Nanobody substitutions against tRNA 5-hydroxyuridine methyltransferase

A phenylalanine on a helix of the target, tRNA 5-hydroxyuridine methyltransferase, stood out at this site, ringed by aromatic side chains from the starting nanobody.

Target sequence: MSNITAKYVEEYIRGLIPLKEDFLFEIQEYAYKNNVPIVHPEVAQLLKVLTMMKKPKRVLEIGTAIGYSALTMASCMDHDSRIITIERQEDMVKIAKSNIKNKGYENKIEVLKGEAETVLKELDEKFDLIFLDAAKGKYKEFFSYFIDNLNDGGIIVSDNVLFKGMVATDELVIRRKKTIVKRMRDYLKYISNHEFLETCVIPIGDGVAITYKKEVK

Starting nanobody: QVQLQESGGGLVQPGGSLRLSCAASGFSSSILYDSWVRQAPGEGREWVSAINPVLDSTYYADSVKGRFTIARDNVKNTLYLLMDSLKSDDTAVYYCARQEFSDDPPGVKFIWGQGTQVTVSS

Modelled complex:
Amino acid sequence: MSNITAKYVEEYIRGLIPLKEDFLFEIQEYAYKNNVPIVHPEVAQLLKVLTMMKKPKRVLEIGTAIGYSALTMASCMDHDSRIITIERQEDMVKIAKSNIKNKGYENKIEVLKGEAETVLKELDEKFDLIFLDAAKGKYKEFFSYFIDNLNDGGIIVSDNVLFKGMVATDELVIRRKKTIVKRMRDYLKYISNHEFLETCVIPIGDGVAITYKKEVK
Amino acid sequence: QVQLQESGGGLVQPGGSLRLSCAASGFSSSILYDSWVRQAPGEGREWVSAINPVLDSTYYADSVKGRFTIARDNVKNTLYLLMDSLKSDDTAVYYCARQEFSDDPPGVKFIWGQGTQVTVSS
């Protein structure tokens, strides 16, 4: 049973996702068979809509895995747009690059192998959309490294911010997850109270935070 | 757990027609899509057609557009593929597939039928 959304509502929302010629069934099947975490179908749909609304020229993703989310965003981005995505595990990088090539997005999606902390400190590029989907206990740390690389008017999409509902109530917290839960609460409080940010937390999938970086006049 | 059983395959001449059926039994939750997938000898799998059960939106591969029709009968819990104007290139084993969301482990679960042979030969 989901602790985020009533089961029947979740099922209904998932049923509203239309079929498109760019769907990624083989990649979804691979992820399930190999226990690779990828975004939920309804979160992928939200990410598409946000990408189409923002029309980003430059996207940063933290957590490539096998490339599902990067391909989802690339499928609805303009011709001259680019995605940089960061993955630390060599085997995931190889699979992601293969998936990206097979779908014809080699020239739009660049996979950088490395620890996010190291790669983020060395980036000098500005971004219009940042997708945060790796190392839940490090979201606030990663934020500190990339916030100056986000253009004014840019957005951050943070996935899995409710963490099976554990973030919302101590009654659900599993002992070995206490530190992750505490760090995620700290991240959400920080982005929600920040003078130059506007944040909405949406109870879809495992919770998604959408953060807008206000324009400075 | 859902079980899928295909039927309706067989031998047919070029230009002929067949109707494939896929009966689903058991309980399903969080159905995303129902699909027909084919595999010719020595080839990879091809998603031929799919249908979204809530929206009734459909997908067809370019190789079958205008010739194949996917439909569901919700009362009988049965998926259909009507195949018209069959060509030798349509010769394959045709599988019914269902995509469900799984909570444990999380992800999109694929449930497959056993397949039915379609042979288009003069």
């Amino acid at each position: 049973m989901s602790n985020i959304t009533a089961k029947y509502v979740e099922e209904y929302i998932r049923g509203l996702i239309p079929l498109k010629e760019d769907f990624l069934f083989e990649i979804q099947e691979y992820a399930y068979k190999n226990n690779v975490p990828i975004v939920h179908p309804e979160v992928a749909q939200l990410l598409k809509v946000l990408t189409m609304m923002k029309k980003p020229k430059r996207v940063l993703e933290i957590g490539t895995a096998i490339g599902y989310s990067a391909l989802t965003m690339a499928s609805c981005m303009d011709h001259d747009s680019r995605i940089i995505t960061i993955e630390r595990q060599e085997d995931m990088v190889k699979i992601a690059k293969s998936n990206i090539k097979n779908k014809g997005y080699e020239n739009k999606i660049e996979v950088l192998k490395g620890e996010a902390e190291t790669v983020l400190k060395e980036l000098d590029e500005k971004f219009d959309l940042i997708f945060l989907d790796a190392a839940k206990g490090k979201y606030k740390e990663f934020f500190s490294y990339f916030i100056d690389n986000l253009n004014d008017g840019g957005i951050i999409v943070s996935d899995n911010v409710l963490f099976k509902g554990m973030v919302a109530t101590d009654e659900l917290v599993i002992r070995r997850k206490k530190t992750i839960v505490k760090r995620m609460r700290d991240y959400l409080k920080y982005i929600s109270n920040h003078e130059f940010l506007e944040t909405c937390v949406i109870p879809i999938g495992d919770g998604v935070a959408i953060t807008y970086k206000k324009e400075v006049k | 757990q859902v079980q899928l059983q295909e039927s309706g395959g067989g031998l047919v001449q070029p230009g002929g027609s067949l109707r494939l059926s896929c009966a689903a039994s058991g309980f399903s939750s969080s159905i995303l899509y129902d699909s027909w997938v084919r595999q010719a000898p020595g080839e990879g799998r091809e998603w031929v057609s799919a249908i979204n059960p809530v929206l009734d939106s459909t997908y067809y591969a370019d190789s079958v557009k205008g010739r194949f029709t996917i439909a569901r009968d919700n009362v009988k819990n049965t998926l259909y593929l009507l195949m018209d104007s069959l060509k030798s290139d349509d010769t394959a084993v045709y599988y019914c597939a269902r995509q469900e969301f799984s909570d444990d482990p999380p992800g999109v679960k694929f449930i497959w039928g056993q397949g039915t042979q379609v042979t288009v030969s003069s």

That residue, target F25, met binder Y33, W47, Q99 and F110. Nearby, the binder's CDR2 lay along target G15 to L19, while binder R45 and D103 formed salt bridges with target E29 and K7, respectively. Residues are numbered sequentially along each chain, without an antibody scheme.

In each round, a script made substitutions in the parent sequence, meaning the best design so far. The structures and binding effects, however plausible, were computed and never measured.

Round 1. Benchmarked against the parent sequence, the F110->N variant ranked about equally for predicted binding. In CDR3, the phenylalanine had rested against target F25, Q28 and E29. Asparagine kept the F25 contact and hydrogen-bonded to E29, while binder W112 lost its own bond to that glutamate. Gains and losses may have cancelled, and the substitution was not kept.

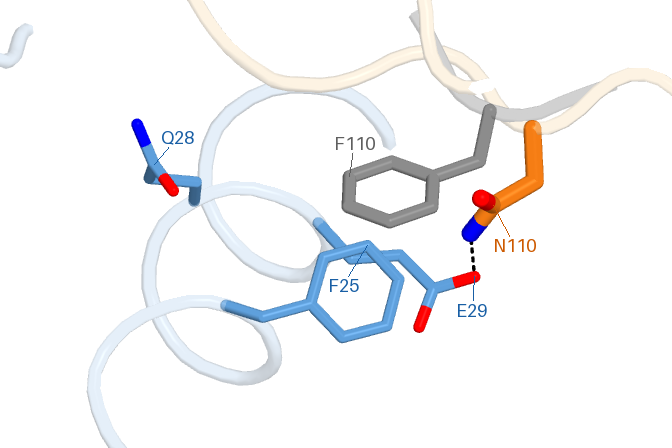
F110->N beside target F25, Q28 and E29, with the old side chain gray, the new one orange and target residues blue. These views use one predicted model apiece and draw its polar contacts as dashes; some don't hold up in repeat predictions, and the text doesn't count them.

Round 2. S35->K was predicted to be strongly unfavorable against this target. The CDR1 serine had made no stable target contact, and with lysine the nanobody could not be placed reliably. A long, charged side chain may not have fitted there, though no dependable structure showed this. Serine stayed.

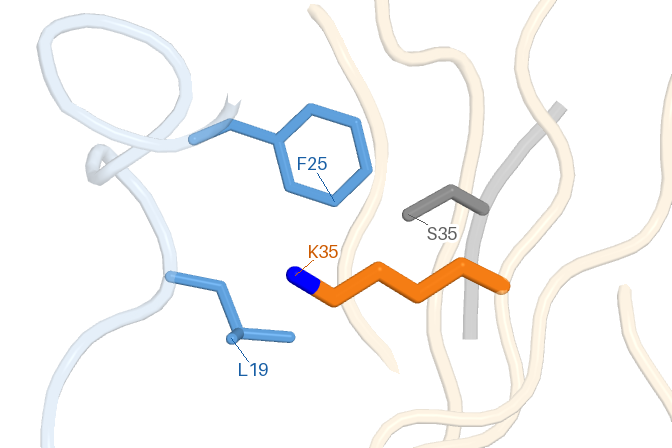
S35->K with target L19 and F25.

Round 3. Following S102->H, the nanobody was expected to bind about as strongly as before. The CDR3 serine had only grazed target Y32, whereas the larger histidine lay against it. Binder D103, however, lost its salt bridge to target K7, possibly offsetting the gain. The parent sequence was unchanged.

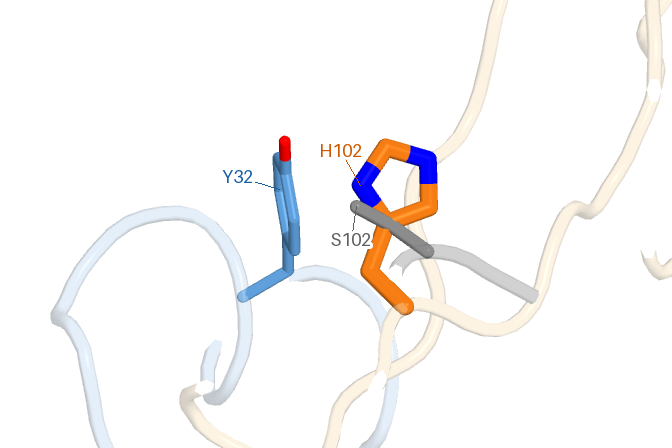
S102->H with target Y32.

Round 4. The bottom line on Y33->F with L55->I was essentially unaffected binding in the model. Lacking the hydroxyl, CDR1 residue 33 lost its hydrogen bond to the target I17 backbone, and it touched target P18 and L19 instead of L19 and F25. In CDR2, isoleucine kept target L16 but lost P18. These losses did not explain the tie, and neither substitution was retained.

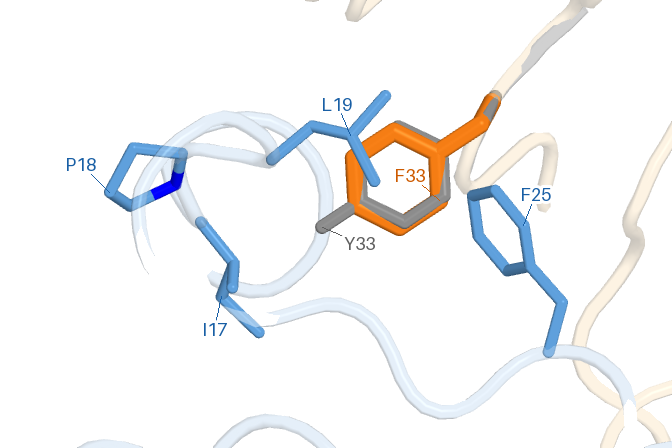
Y33->F with target I17, P18, L19 and F25.

Round 5. Compared with the parent sequence, the Q99->F variant ranked higher for predicted binding. The CDR3 glutamine had leaned on target F25, while phenylalanine only brushed target Q28, so direct contacts did not account for the gain. A rigid, nonpolar ring may have helped organize the loop. This variant became the parent sequence.

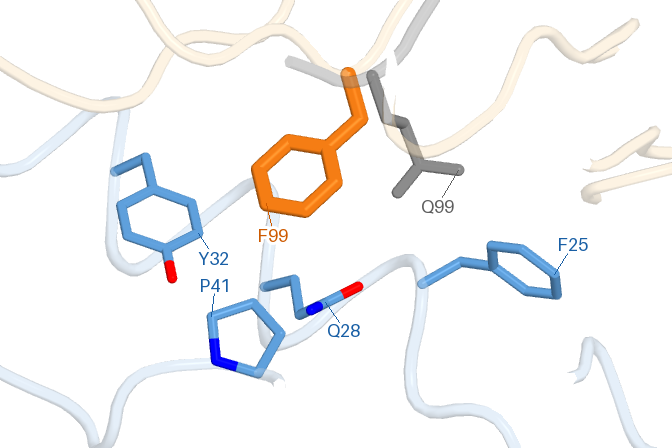
Q99->F with target F25, Q28, Y32 and P41.

Round 6. S57->T was computed to be unfavorable for binding. In the new parent sequence, this CDR2 serine hydrogen-bonded to the backbone of target L19. Threonine preserved the bond and added contact with target P18, so nothing was visibly lost. Its extra methyl group perhaps sat awkwardly so near the target loop, and serine was kept.

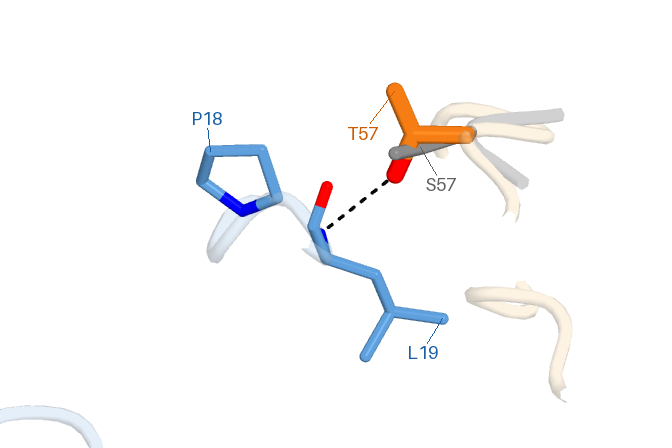
S57->T with target P18 and L19.

Round 7. After F110->Y, the nanobody was predicted to bind more weakly. The CDR3 phenylalanine had by now been lying against target E29 and Y32, but tyrosine retained only E29. Accommodating the hydroxyl may have drawn the ring away from its aromatic partner. The substitution was dropped.

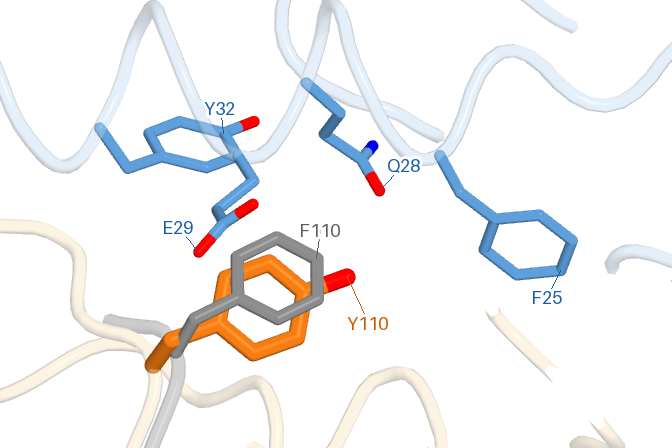
F110->Y with target F25, Q28, E29 and Y32.

Round 8. For A50->L, the upshot was poorer modelled binding. Both side chains touched target F25 from CDR2. With leucine, several contacts appeared elsewhere, including binder Y59 with target L19, but binder N52 lost its contact with that same residue. The added bulk plausibly disturbed a close fit, and alanine remained.

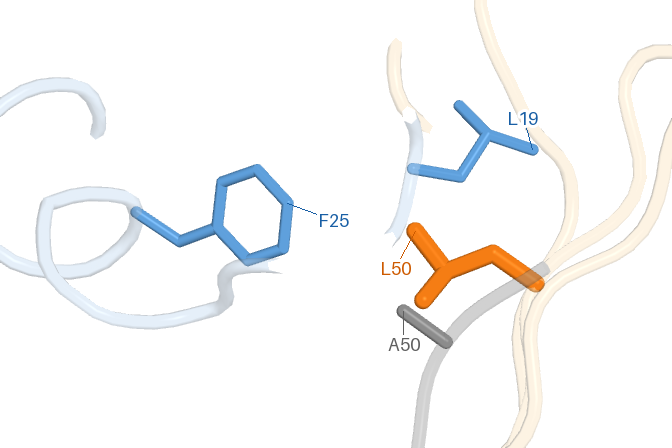
A50->L with target L19 and F25.

Round 9. Set against the parent sequence, the variant with Y33->V and S57->M ranked lower for predicted binding. The CDR1 tyrosine had spanned a hydrophobic patch of target L19, F23 and F25, of which valine reached only L19. Methionine in CDR2 gave up serine's hydrogen bond to the target L19 backbone. Either loss could have mattered, and both substitutions were discarded.

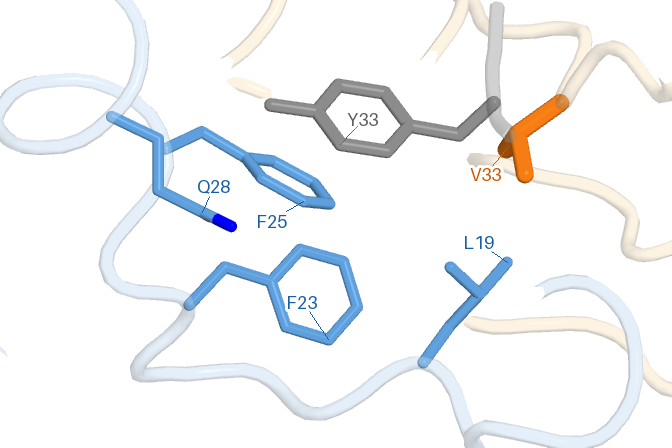
Y33->V with target L19, F23, F25 and Q28.

Round 10. L55->I alone came out as unfavorable in the prediction. The CDR2 leucine had nestled against target L16 and P18, whereas isoleucine met target Y12, G15 and L16 as the nanobody shifted. Branching nearer the backbone may have suited this pose less well. Any penalty seemed to depend on context, given the tie alongside Y33->F on the earlier parent sequence. Leucine stayed.

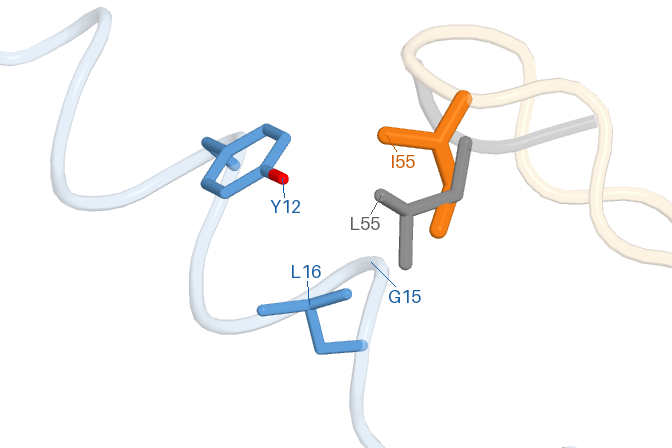
L55->I with target Y12, G15 and L16, the old binder overlaid on the new pose.

Round 11. Following S57->M and F101->L, the nanobody was expected to bind about as well as before. Methionine in CDR2 again lacked the bond to the target L19 backbone, while leucine in CDR3 kept target R14 and exchanged P41 for H40. The nanobody moved, and binder N52 lost its bond to target G15. New contacts, such as binder W47 with target D22, may have compensated. Neither substitution was carried forward.

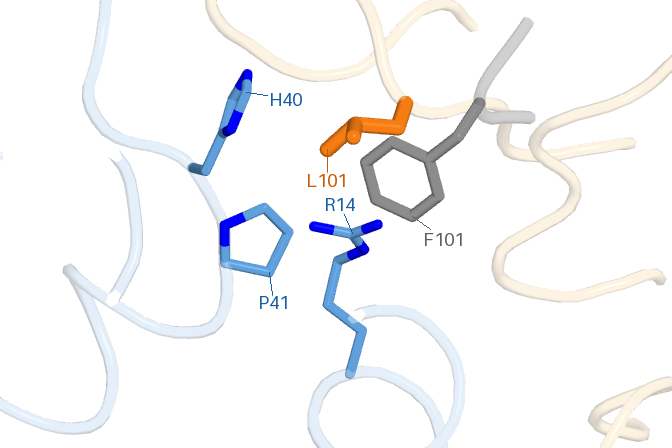
F101->L with target R14, H40 and P41.

Round 12. The bottom line on F99->R was poorer predicted binding. Phenylalanine had skimmed target Q28, and arginine merely skimmed target F25 in an altered pose. Such faint contacts explained little, although a flexible, charged side chain might have supported CDR3 less well than the ring. Phenylalanine was retained.

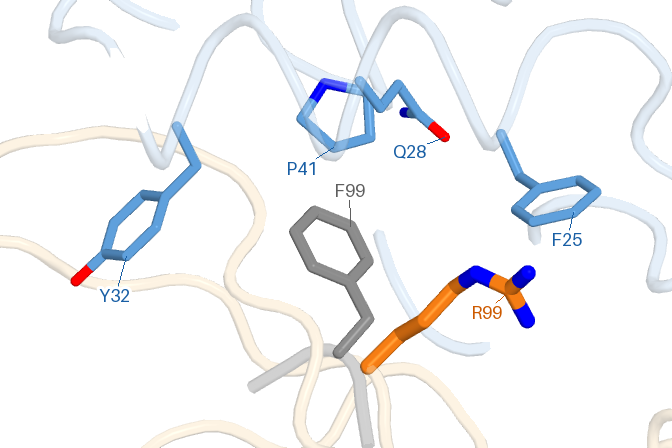
F99->R with target F25, Q28, Y32 and P41.

Round 13. Benchmarked against the parent sequence, the variant with S29->F and F99->Q ranked lower for computed binding. In CDR1, residue 29 went from grazing target E11 to resting on target K7. In CDR3, the restored glutamine lost the light touch on target Q28 and found no lasting partner. Undoing round 5 was a plausible cause, but the effect of S29->F was not isolated. Both were dropped.

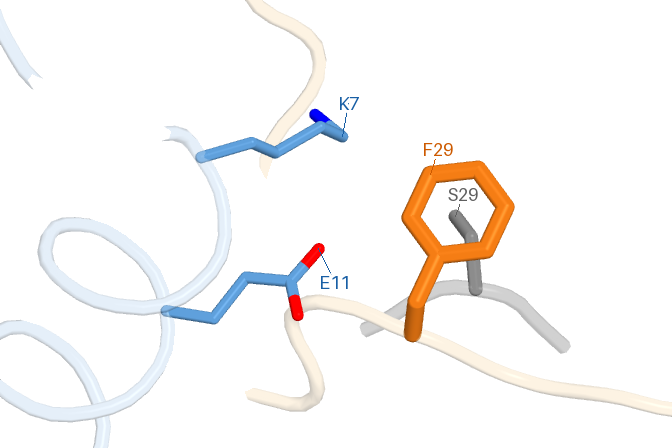
S29->F with target K7 and E11.

Round 14. N52->L was predicted to be unfavorable against the target. The CDR2 asparagine had hydrogen-bonded to the backbone of target G15 and I17. Leucine, similar in size but without a polar group, made only nonpolar contact with target P18 and L19, and the pose changed. Losing those bonds was the likely cost, and asparagine stayed.

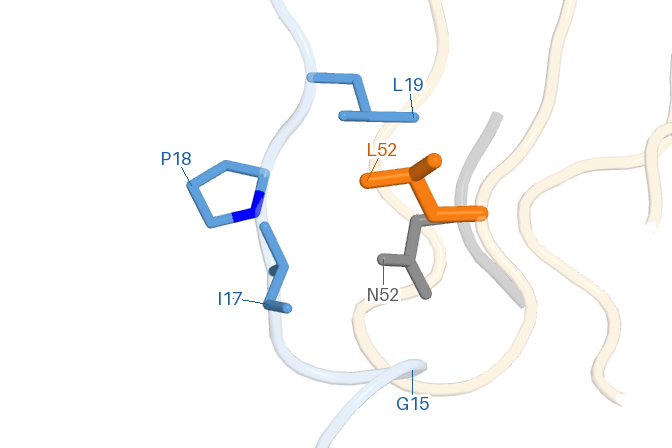
N52->L with target G15, I17, P18 and L19.

Round 15. With A50->S and V108->A, the nanobody was modelled as binding more weakly. Serine in CDR2 lost alanine's contact with target F25 and scarcely reached L19. In CDR3, valine had pressed against target Y32, whereas alanine only brushed Y32 and I38. The nanobody also shifted. Reduced hydrophobic contact at either position could have been responsible, and neither substitution was kept.

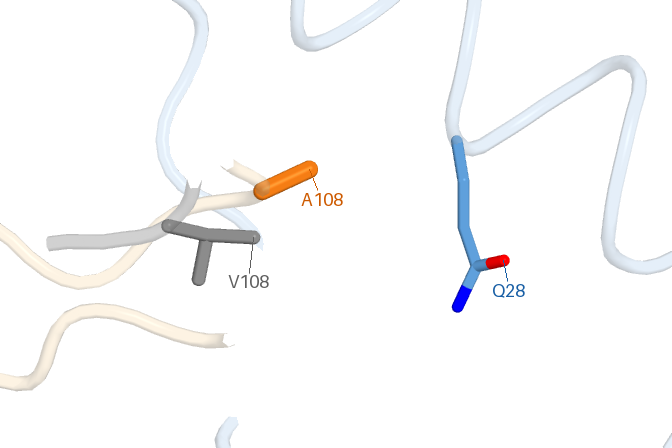
V108->A with target Q28, the old binder overlaid on the new pose.

Round 16. The net result of V54->T with K109->R was improved predicted binding. In CDR2, threonine sat against target G15 as the similarly shaped valine had, and neither CDR3 residue at 109 held a lasting target contact. Elsewhere, binder F99 settled against target Q28, and binder F101 traded target P41 for E10 and E11. The benefit may have been indirect and could not be assigned to either substitution alone. Both were kept.

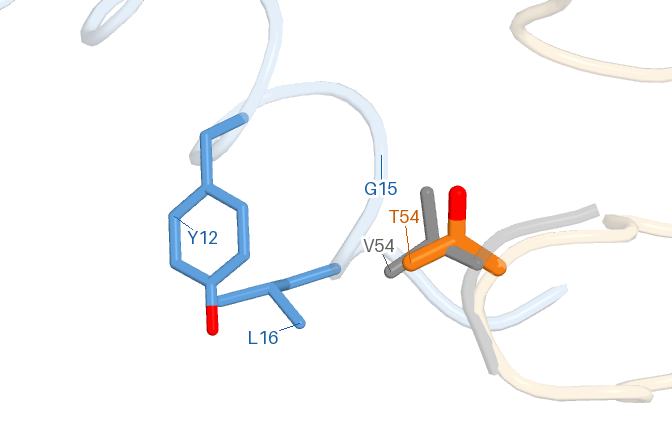
V54->T with target Y12, G15 and L16.

The best design overall carried Q99->F, V54->T and K109->R. It ranked far above the starting nanobody for predicted binding, and its interface was modelled with moderate confidence.

Final nanobody: QVQLQESGGGLVQPGGSLRLSCAASGFSSSILYDSWVRQAPGEGREWVSAINPTLDSTYYADSVKGRFTIARDNVKNTLYLLMDSLKSDDTAVYYCARFEFSDDPPGVRFIWGQGTQVTVSS

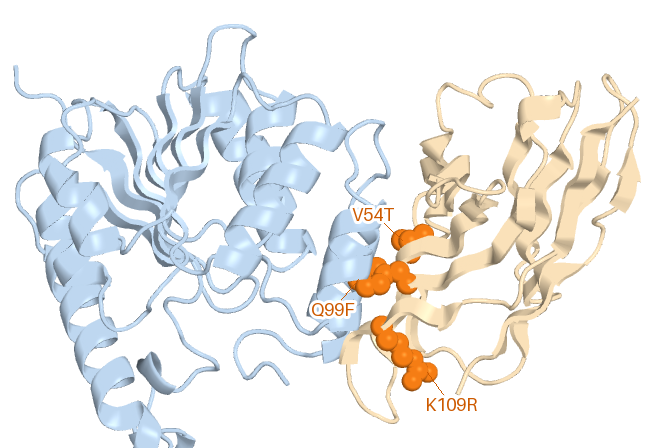
The whole final complex, with the target pale blue, the binder pale orange and side chains that differ from the start as orange spheres.

Along target G15 to L19, the predictions favored small polar side chains able to bond to the backbone, namely binder N52 and S57, with L55 supplying nonpolar contact. Over target L19, F23 and F25, they favored a small alanine at binder position 50 and, less certainly, an aromatic ring at 33. Facing target Q28 to Y32, they preferred phenylalanine to glutamine or arginine at binder 99 and to tyrosine at 110, with V108 alongside, although asparagine at 110 had tied in the starting background. Binder T54 and R109 were favored as a pair. The salt bridges from binder R45, K65 and D103 to target E29, E21 and K7, respectively, were present but untested.

The predictions argued most strongly against lysine at binder position 35. They also disfavored leucine at 50 or 52, and a lone switch to isoleucine at 55 or threonine at 57, even where such substitutions added contacts.